The target is a BlaI/MecI/CopY family transcriptional regulator from a Clostridia bacterium, and the starting design is an 89-residue helical minibinder that rests on it mainly through helices 1 and 4. All structures and binding effects here are model predictions, not experimental findings.

Target sequence: MNGPNFSDGEWKLMNLLWDENPLTIANMVHALRNDTGWGKATINIMLNRLAEKGAVRIEFDGRAKFFYPIIQRNDAVKQEAKSTLARINTGSLGLLISTMTKESALSDDEINELINILKKGGEDK

Starting binder: SKQALRVYMAQVLILFEENNPDIPKSFIEQIEDIQEDMVRGAGSDSAAARAARREAERKKNELLGQATPDQRRKLEALFKILETLAAQQ

Here is the predicted structure of the unmutated complex.
């Protein structure tokens, strides 16, 4: 399994499964009722896509399908972080920091401190 | 969102590890564990969120106790940034 290519909705389902597994489709409908309001059909399509990607497995007890995550949350998050960094060009540290400061409201001093710990000592300061 | 926070924190940690080879992989793994507690504690004042923040702080202090003075300075700067990110939730 080589890193996730999950849609936003697929991330929501995976986070439910990482928080508590196994889950049925009815469990996920209920959990997301105040967030997305997706019905069973929508969630079933997304779970089938996740299964095709190797992210979840299905156990059938003769009455209901139970879904388990196959991959670990930390591994999926790390792969997403690596994929995002590769697309942004890791030589563009300033762009990454600018993105974080728009969402995080970091001060100039905090930005400079981030730059300092993310650069090798003696080469960039 | 908590998912965006996870990705930002992971990006910061990847860059930190690449640029600080004196920080062993075992420390990086502990930081990854601490980050998840920070995410669980973000954006809420529920009993569960407060417990997660306390656990993150306990694990952070334990890790800092394992570090040399130079490693500790780097880790303290890293955690200041991660804590700032978490506070935005």
């Amino acid at each position: 399994m080589n890193g996730p290519n999950f849609s936003d909705g697929e991330w929501k389902l995976m986070n439910l499964l990482w928080d508590e597994n196994p889950l049925t489709i009815a469990n996920m409908v209920h959990a997301l009722r105040n967030d997305t309001g997706w019905g069973k059909a929508t969630i079933n399509i997304m779970l089938n896509r996740l299964a095709e990607k190797g992210a979840v497995r299905i156990e059938f007890d003769g009455r209901a399908k139970f879904f388990y995550p196959i991959i670990q949350r930390n591994d999926a998050v790390k792969q997403e972080a690596k994929s995002t960094l590769a697309r942004i060009n890791t030589g563009s540290l300033g762009l990454l920091i600018s993105t974080m400061t728009k969402e995080s409201a970091l001060s100039d001093d905090e930005i400079n401190e981030l730059i300092n710990i993310l650069k090798k000592g003696g080469e960039d300061k | 969102s908590k998912q965006a926070l996870r990705v930002y924190m992971a990006q910061v940690l990847i860059l930190f590890e690449e640029n600080n080879p004196d920080i062993p992989k075992s420390f990086i793994e502990q930081i990854e564990d601490i980050q998840e507690d920070m995410v669980r504690g973000a954006g809420s004042d529920s009993a569960a969120a407060r417990a997660a923040r306390r656990e993150a702080e306990r694990k952070k202090n334990e890790l800092l106790g394992q570090a040399t003075p130079d490693q500790r300075r780097k880790l303290e700067a890293l955690f200041k940034i991660l804590e700032t990110l978490a506070a935005q939730q």

Binder helix 1 runs from the target's Trp11 and Asn15, past Ala81 and Leu85, to Leu118. Helix 4 lies against the target's Leu106, Leu114 and Ile117, while helix 2 approaches its Arg73 and Lys78. Each design modifies the incumbent, the best binder so far. Replaced residues always belong to the binder, and the residues they touch to the target.

## Design 1

Ala10 in helix 1 grazes Val77 and Ala81, and Thr84 in helix 4 rests on Leu106. If Ala10Met and Thr84Gln were made, would binding suffer? No, it is predicted to improve, and both are kept.

Met10 packs against Val77, Lys78 and Ala81, plausibly filling space that alanine leaves empty. Gln84 reaches Leu96 and Met100 and hydrogen-bonds to Glu103. The whole pose shifts, so neither replacement can claim the gain alone.

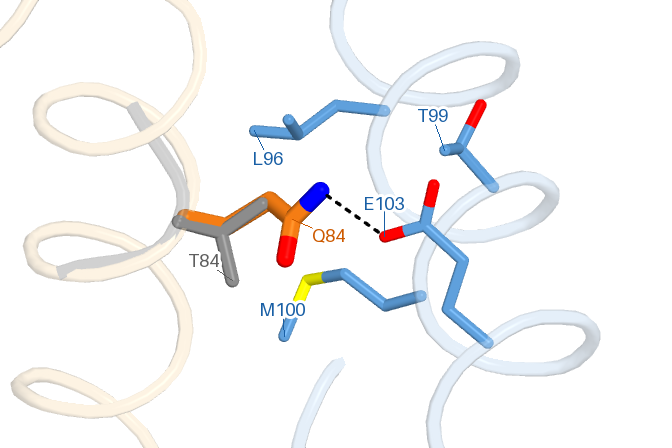
Thr84Gln near target Leu96, Met100 and Glu103, with the old binder laid onto the new pose (old side chain gray, new orange, target residues blue). Here and below, any dashes link polar atoms that lie close in one sampled model; the text goes by what most predictions agree on, which may be fewer bonds.

## Design 2

Loop residue Asn20 starts out hydrogen-bonded to the Ile117 backbone. In helix 2, Glu32 forms a salt bridge with Lys78, and Glu36 with Arg73. What is your verdict on Asn20Asp, Glu32Lys and Glu36Asp: help, hindrance or neither? A predicted help, and all three carry forward.

Asp20 has no lasting contact, Lys32 faces the like-charged Lys78, and Asp36 only brushes Arg73. These changes do not explain the gain, although helix 4 picks up contacts with Glu103 and Ala105.

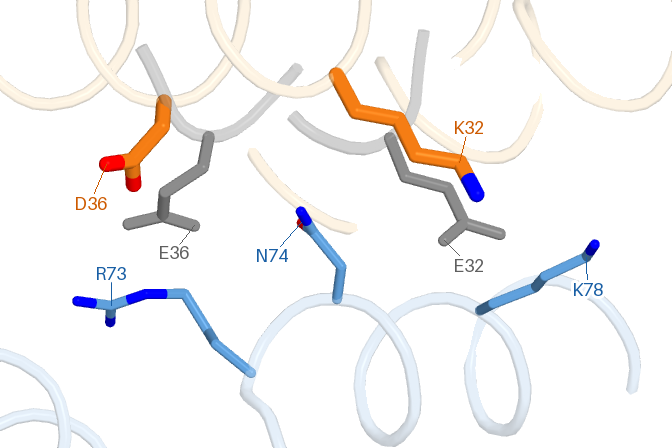
Glu32Lys and Glu36Asp beside target Arg73, Asn74 and Lys78.

## Design 3

Gln3 lies on Trp11 and hydrogen-bonds to Asn15, and Tyr8 now rests on Leu118 and Lys119. In helix 4, Gln88 touches Ile115 and hydrogen-bonds to Lys119. How do Gln3His, Tyr8Val and Gln88Trp change affinity? They lower predicted affinity sharply.

His3 and Trp88 keep the packing but lose the hydrogen bonds, and the smaller Val8 reaches only Leu118. Any of these losses could matter.

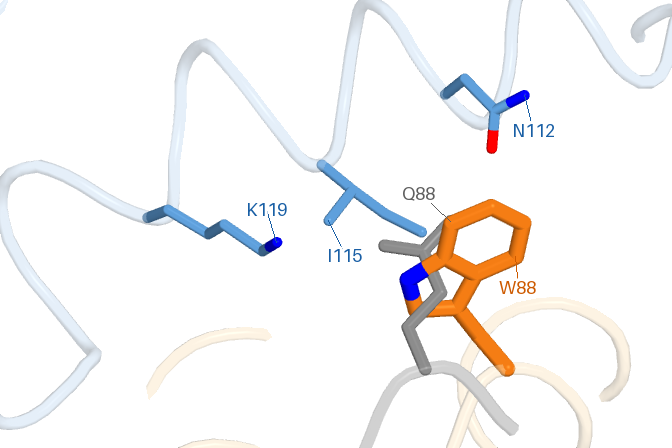
Gln88Trp beside target Asn112, Ile115 and Lys119.

## Design 4

Phe16 in helix 1 sits against Met100 and Thr101, while Asp36 skims Arg73. How would Phe16Tyr and Asp36Asn change the interaction? They are predicted to weaken it greatly.

No reliable binding arrangement emerges. The added hydroxyl may fit poorly beside Met100, though the lost charge at 36 could contribute.

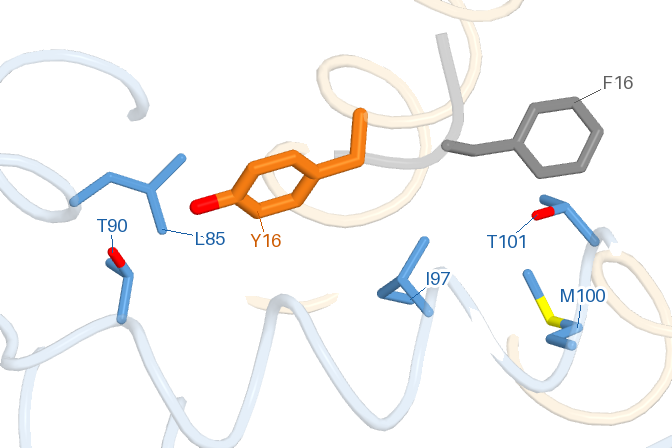
Phe16Tyr overlaid on the earlier pose, near target Ile97, Met100 and Thr101.

## Design 5

Phe16 touches Met100 and Thr101, and the binder's Leu85 in helix 4 covers Ile115. Can a variant with Phe16Met and Leu85Glu out-bind the incumbent? No, it falls far short in the prediction.

The model cannot place it with confidence. A carboxylate against the nonpolar Ile115 is probably costly, as may be trading a rigid ring for flexible methionine.

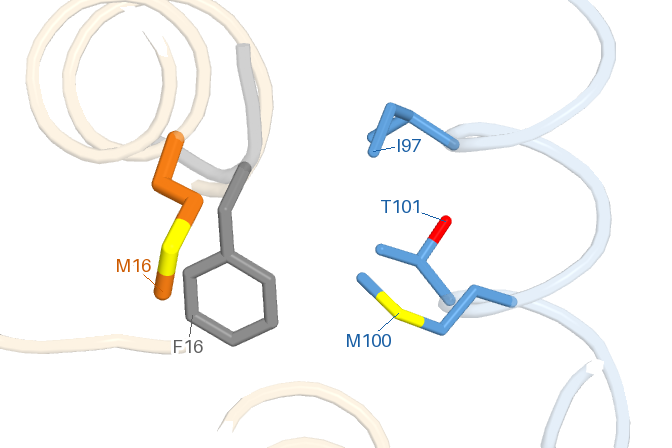
Phe16Met overlaid on the earlier pose, near target Ile97, Met100 and Thr101.

## Design 6

Gln11 in helix 1 contacts Ala81, Leu85 and Leu118, and Ala77 in helix 4 contacts Met100 and Ala105. Are Gln11Glu and Ala77Ser an upgrade for binding? Yes, a predicted upgrade, and this becomes the incumbent.

Glu11 keeps glutamine's contacts and adds Thr84, while Ser77 just grazes Leu106. The binder's Leu15 moves from Leu93 and Ile97 to Leu96 and Met100, and its Lys80 hydrogen-bonds to the Leu106 backbone. This resettling may matter more than the new charge.

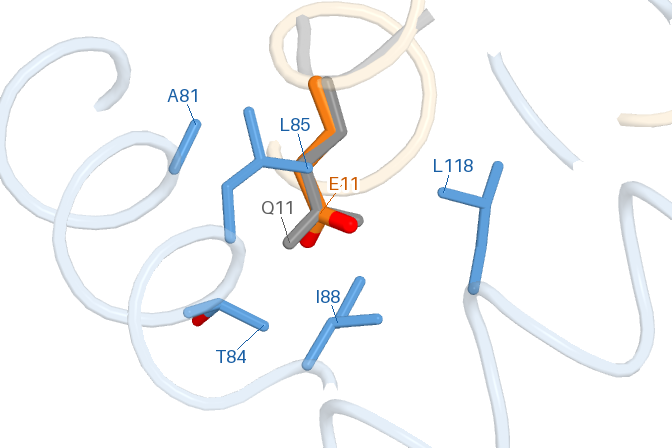
Gln11Glu among target Ala81, Thr84, Leu85 and Leu118.

## Design 7

Glu17 in helix 1 has no regular target partner, whereas Gln88 hydrogen-bonds to Asn112 and Lys119 and touches Ile115. Would binding suffer with Glu17Val and Gln88Met? Yes, severely, the model predicts.

The binding mode becomes uncertain. Methionine cannot reproduce the amide's hydrogen bonds, and valine, a poor helix former, might also unsettle helix 1.

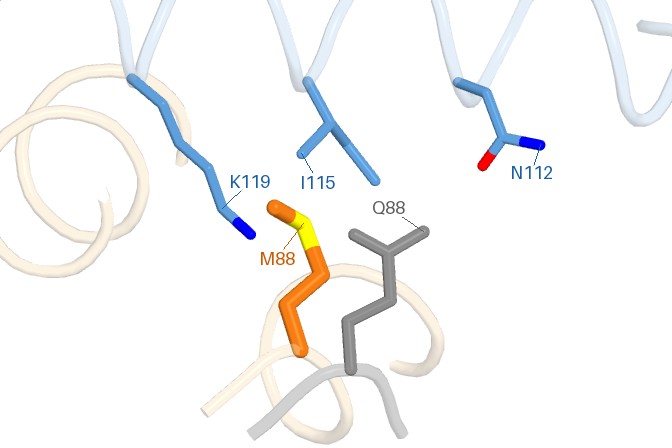
Gln88Met overlaid on the earlier pose, near target Asn112, Ile115 and Lys119.

## Design 8

Tyr8 leans on Leu118 and Lys119, and Glu11 on Ala81, Thr84, Leu85 and Leu118. Are Tyr8Phe and Glu11Pro a help, a hindrance or neither? A major hindrance to predicted binding.

No convincing complex forms in the model. Proline lacks the backbone hydrogen a helix needs and may distort helix 1, but the missing tyrosine hydroxyl could also count.

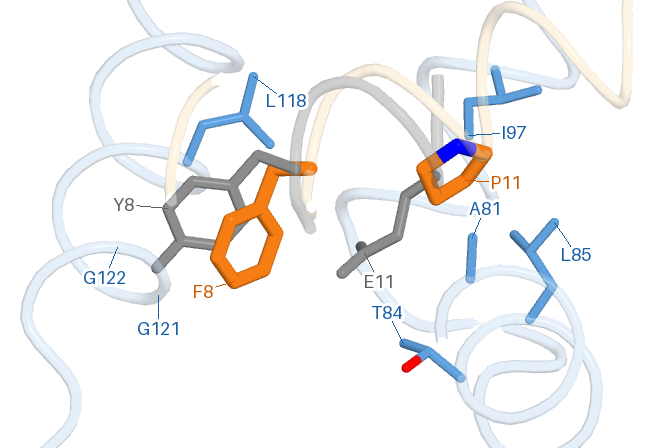
Glu11Pro and Tyr8Phe near target Ala81, Thr84, Leu85 and Leu118.

## Design 9

Glu11 sits between Ala81, Thr84, Leu85 and Leu118. Asp36 now has no stable contact, and the binder's Leu85 meets Ile115. What do Glu11Phe, Asp36Gln and Leu85Tyr do to affinity? They probably lower it a great deal.

The predicted placement is unreliable. Two aromatic rings arriving at already packed sites may crowd the interface.

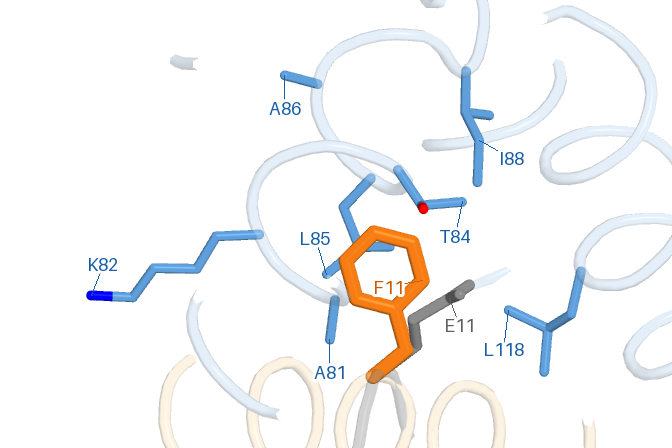
Glu11Phe overlaid on the earlier pose, near target Ala81, Thr84, Leu85 and Leu118.

## Design 10

Leu15 in helix 1 packs against Leu85, Leu96 and Met100, and the binder's own Arg73, in helix 4, brushes Glu103. How would Leu15Val and Arg73Tyr alter the interaction? Predicted binding hardly changes, so the incumbent stays.

Val15 keeps Leu85 and Met100 but swaps Leu96 for Ile97. Tyr73 hydrogen-bonds to the backbone of Glu103, Ser104 and Ala105. A gain there may offset a loss at 15, or both may be neutral.

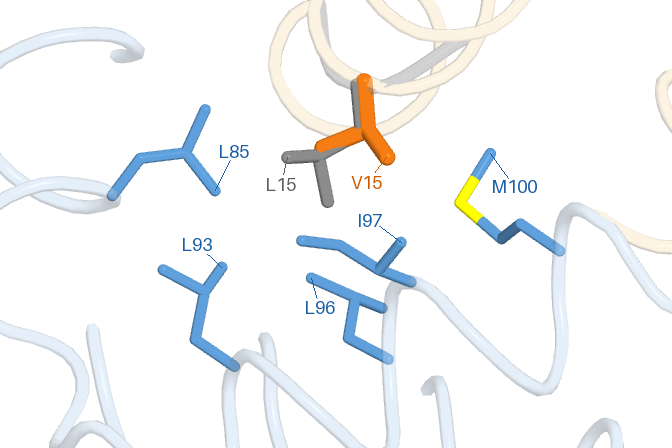
Leu15Val among target Leu85, Leu96, Ile97 and Met100.

## Design 11

Along helix 1, Arg6 hydrogen-bonds to Asn15 and lies against Arg73 and Val77. Tyr8 touches Leu118 and Lys119, and Ile14 touches Ala81 and Leu85. Can Arg6Lys, Tyr8Gln and Ile14Lys beat the incumbent? No, predicted binding falls far short.

The model finds no dependable fit. Lys14 would bring charge to a nonpolar patch, while the guanidinium and aromatic ring both disappear, so there are several plausible causes.

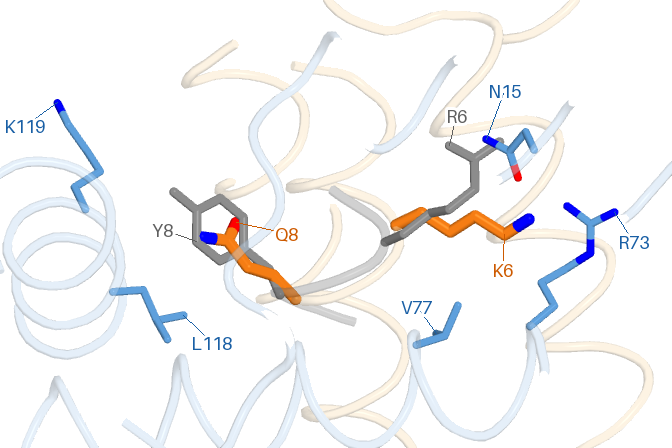
Tyr8Gln and Arg6Lys near target Asn15, Arg73, Val77, Leu118 and Lys119.

## Design 12

Gln3 engages Trp11 and Asn15, and Met10 spans Asn74, Val77, Lys78 and Ala81. Are Gln3Asn and Met10Ala an upgrade? No, they are a steep predicted downgrade.

Asn3 holds the Asn15 hydrogen bond but misses Trp11, and Ala10 only skims Val77 and Ala81. The binder's Lys80 also loses its hydrogen bond. Both shortened positions seem to need their reach.

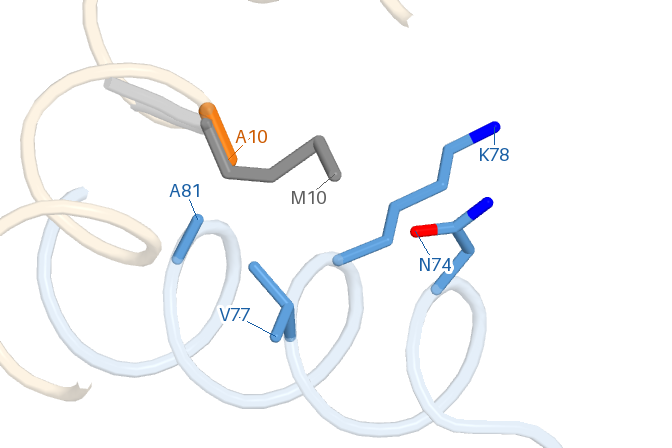
Met10Ala beside target Asn74, Val77, Lys78 and Ala81.

## Design 13

Glu11 meets Ala81, Thr84, Leu85 and Leu118, while Asp20 has no steady partner. If Glu11Met and Asp20Asn were made, would binding suffer? No, it is expected to hold steady, and the incumbent remains.

Met11 touches the same four residues, and Asn20 stays unengaged. Position 11 appears to depend more on a long, flexible chain than on charge.

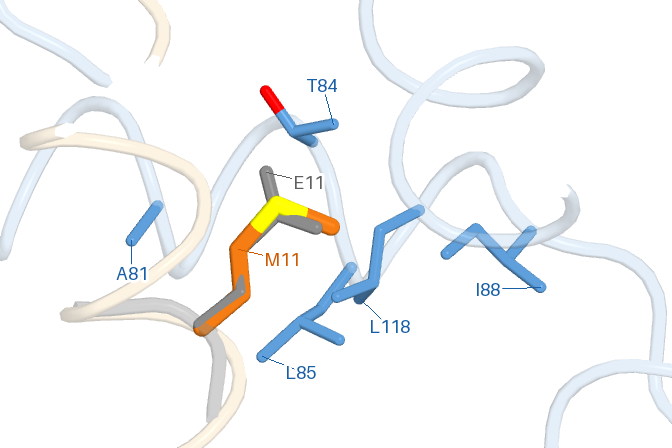
Glu11Met among target Ala81, Thr84, Leu85 and Leu118.

## Design 14

Tyr8 rests on Leu118 and Lys119, and Glu17 makes no lasting contact. Would you call Tyr8Phe and Glu17Asp a help, a hindrance or neither? A large hindrance, according to the model.

Despite the modest changes, no trustworthy pose results. The tyrosine hydroxyl may matter, or aspartate may destabilize the helix; the contacts do not settle it.

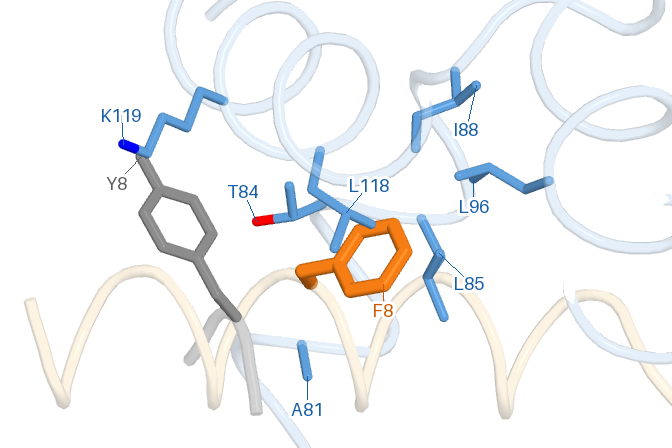
Tyr8Phe overlaid on the earlier pose, near target Leu118 and Lys119.

## Design 15

Glu11 packs on Ala81, Thr84, Leu85 and Leu118, its helix neighbor Glu18 has no regular partner, and Gln84 now lies on Ile111 and Ile115. How do Glu11Ile, Glu18Lys and Gln84Thr change affinity? They lower predicted affinity.

Lys18 stays free and Thr84 keeps both contacts. Ile11 loses Leu85, however, and the binder's Ile14 lets go of Ala81 and Leu85. Branching at 11 may keep helix 1 from seating closely.

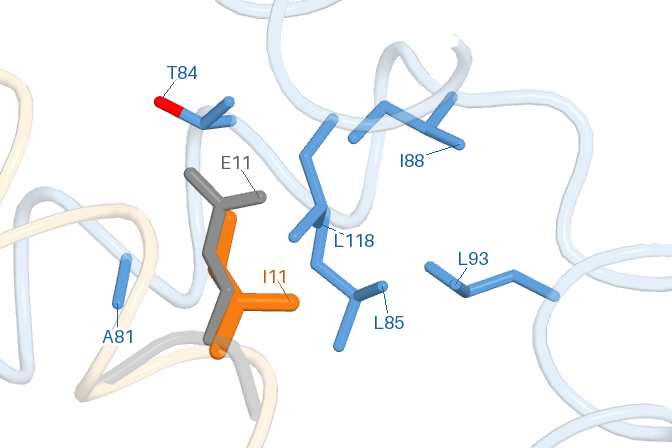
Glu11Ile among target Ala81, Thr84, Leu85 and Leu118.

## Design 16

Met10 covers Asn74, Val77, Lys78 and Ala81, and Glu11 covers Ala81, Thr84, Leu85 and Leu118. How would Met10Asp and Glu11Leu affect the interaction? They would greatly weaken it, the model predicts.

Asp10 retains only Val77, Leu11 loses Ala81, and the binder's Ile14 again disengages. This fits a need for length at 10 and an unbranched chain at 11.

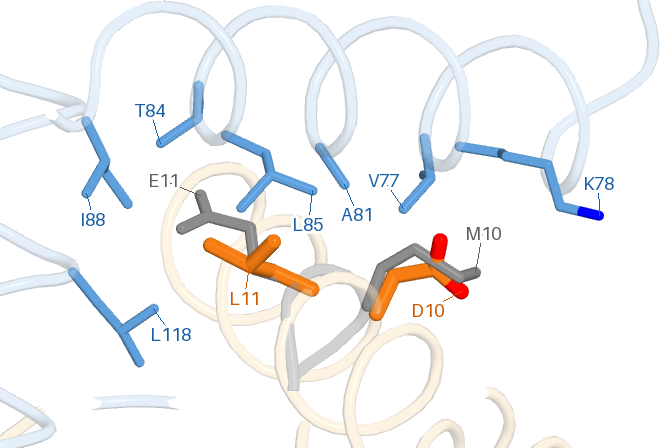
Glu11Leu and Met10Asp near target Val77, Lys78, Ala81 and Leu85.

## Design 17

Arg6 contacts Asn15, Arg73 and Val77, while Phe16 now only grazes Met100. Can a variant with Arg6Gly and Phe16Gln out-bind the incumbent? No, its predicted binding is much weaker.

The model cannot settle on a pose. Glycine removes arginine's contacts and tends to loosen helices, and Phe16 might support the binder's own fold.

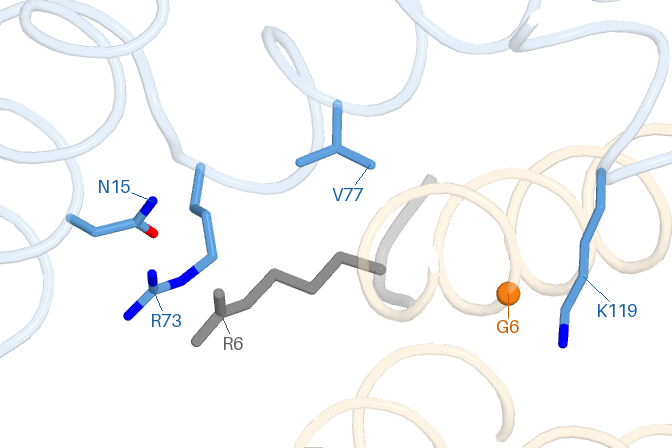
Arg6Gly overlaid on the earlier pose, near target Asn15, Arg73 and Val77.

## Design 18

Leu15 nestles against Leu85, Leu96 and Met100, and Ser77 brushes Leu106. Are Leu15Met and Ser77Tyr an upgrade? No, they are a predicted downgrade.

Met15 keeps Leu85 but moves to Leu93 and Ile97, and Tyr77 packs against Met100, Ser104 and Ala105. The ring may undo the seating reached in design 6, despite its added contacts.

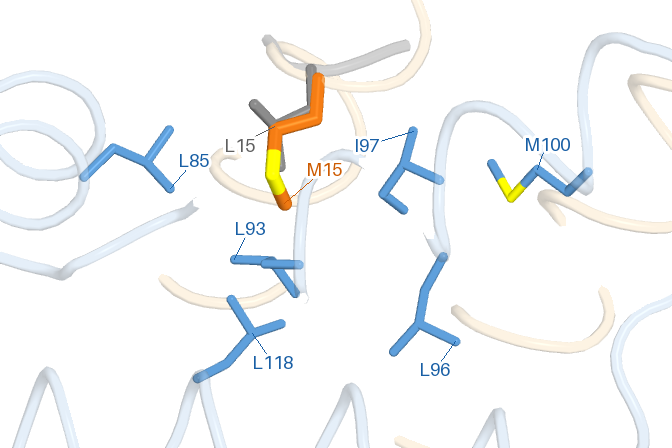
Leu15Met among target Leu85, Leu93, Leu96, Ile97 and Met100.

## What the target favors

The best overall is design 6, carrying Ala10Met, Gln11Glu, Asn20Asp, Glu32Lys, Glu36Asp, Ala77Ser and Thr84Gln. Its interface is confidently modelled, and its predicted binding is far better than the starting design's.

Final binder: SKQALRVYMMEVLILFEENDPDIPKSFIEQIKDIQDDMVRGAGSDSAAARAARREAERKKNELLGQATPDQRRKLESLFKILEQLAAQQ

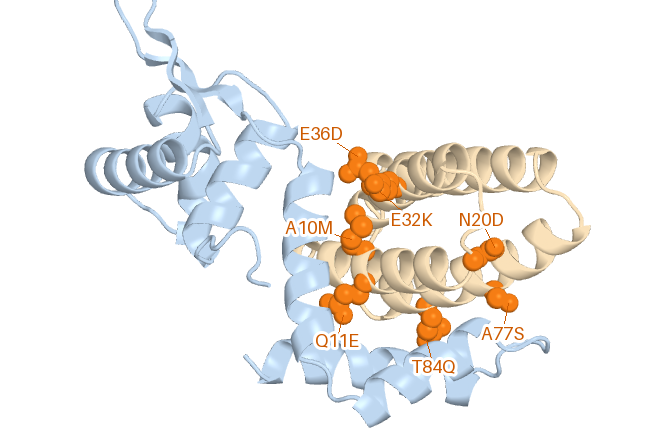
The final complex, with the target pale blue, the binder pale orange and side chains that differ from the start as orange spheres.

Replacements always came in groups, so preferences at single positions are inferences. In binder helix 1, the predictions favor methionine at 10 along the target's Val77 to Ala81, and a long, unbranched residue such as glutamate or methionine at 11. Nonpolar Ile14 and Leu15 cover the target's Leu85, with Leu15 extending to Leu96 and Met100. Gln3 and Arg6 supply hydrogen bonds to the target's Asn15. Tyr8 and Phe16 look worth keeping, since every design replacing either fares much worse.

In binder helix 4, the predictions favor hydrophobic Ile81 and Leu85 against the target's Leu106, Leu114 and Ile115, with Gln84 packing alongside. Lys80 and Gln88 add hydrogen bonds to the target's Leu106 backbone, Asn112 and Lys119. The starting salt bridge from helix 2 appears dispensable.

The predictions disfavor short side chains at binder position 10, branched, aromatic or proline residues at 11, charges at 14 and 85, and giving up the amide at 88.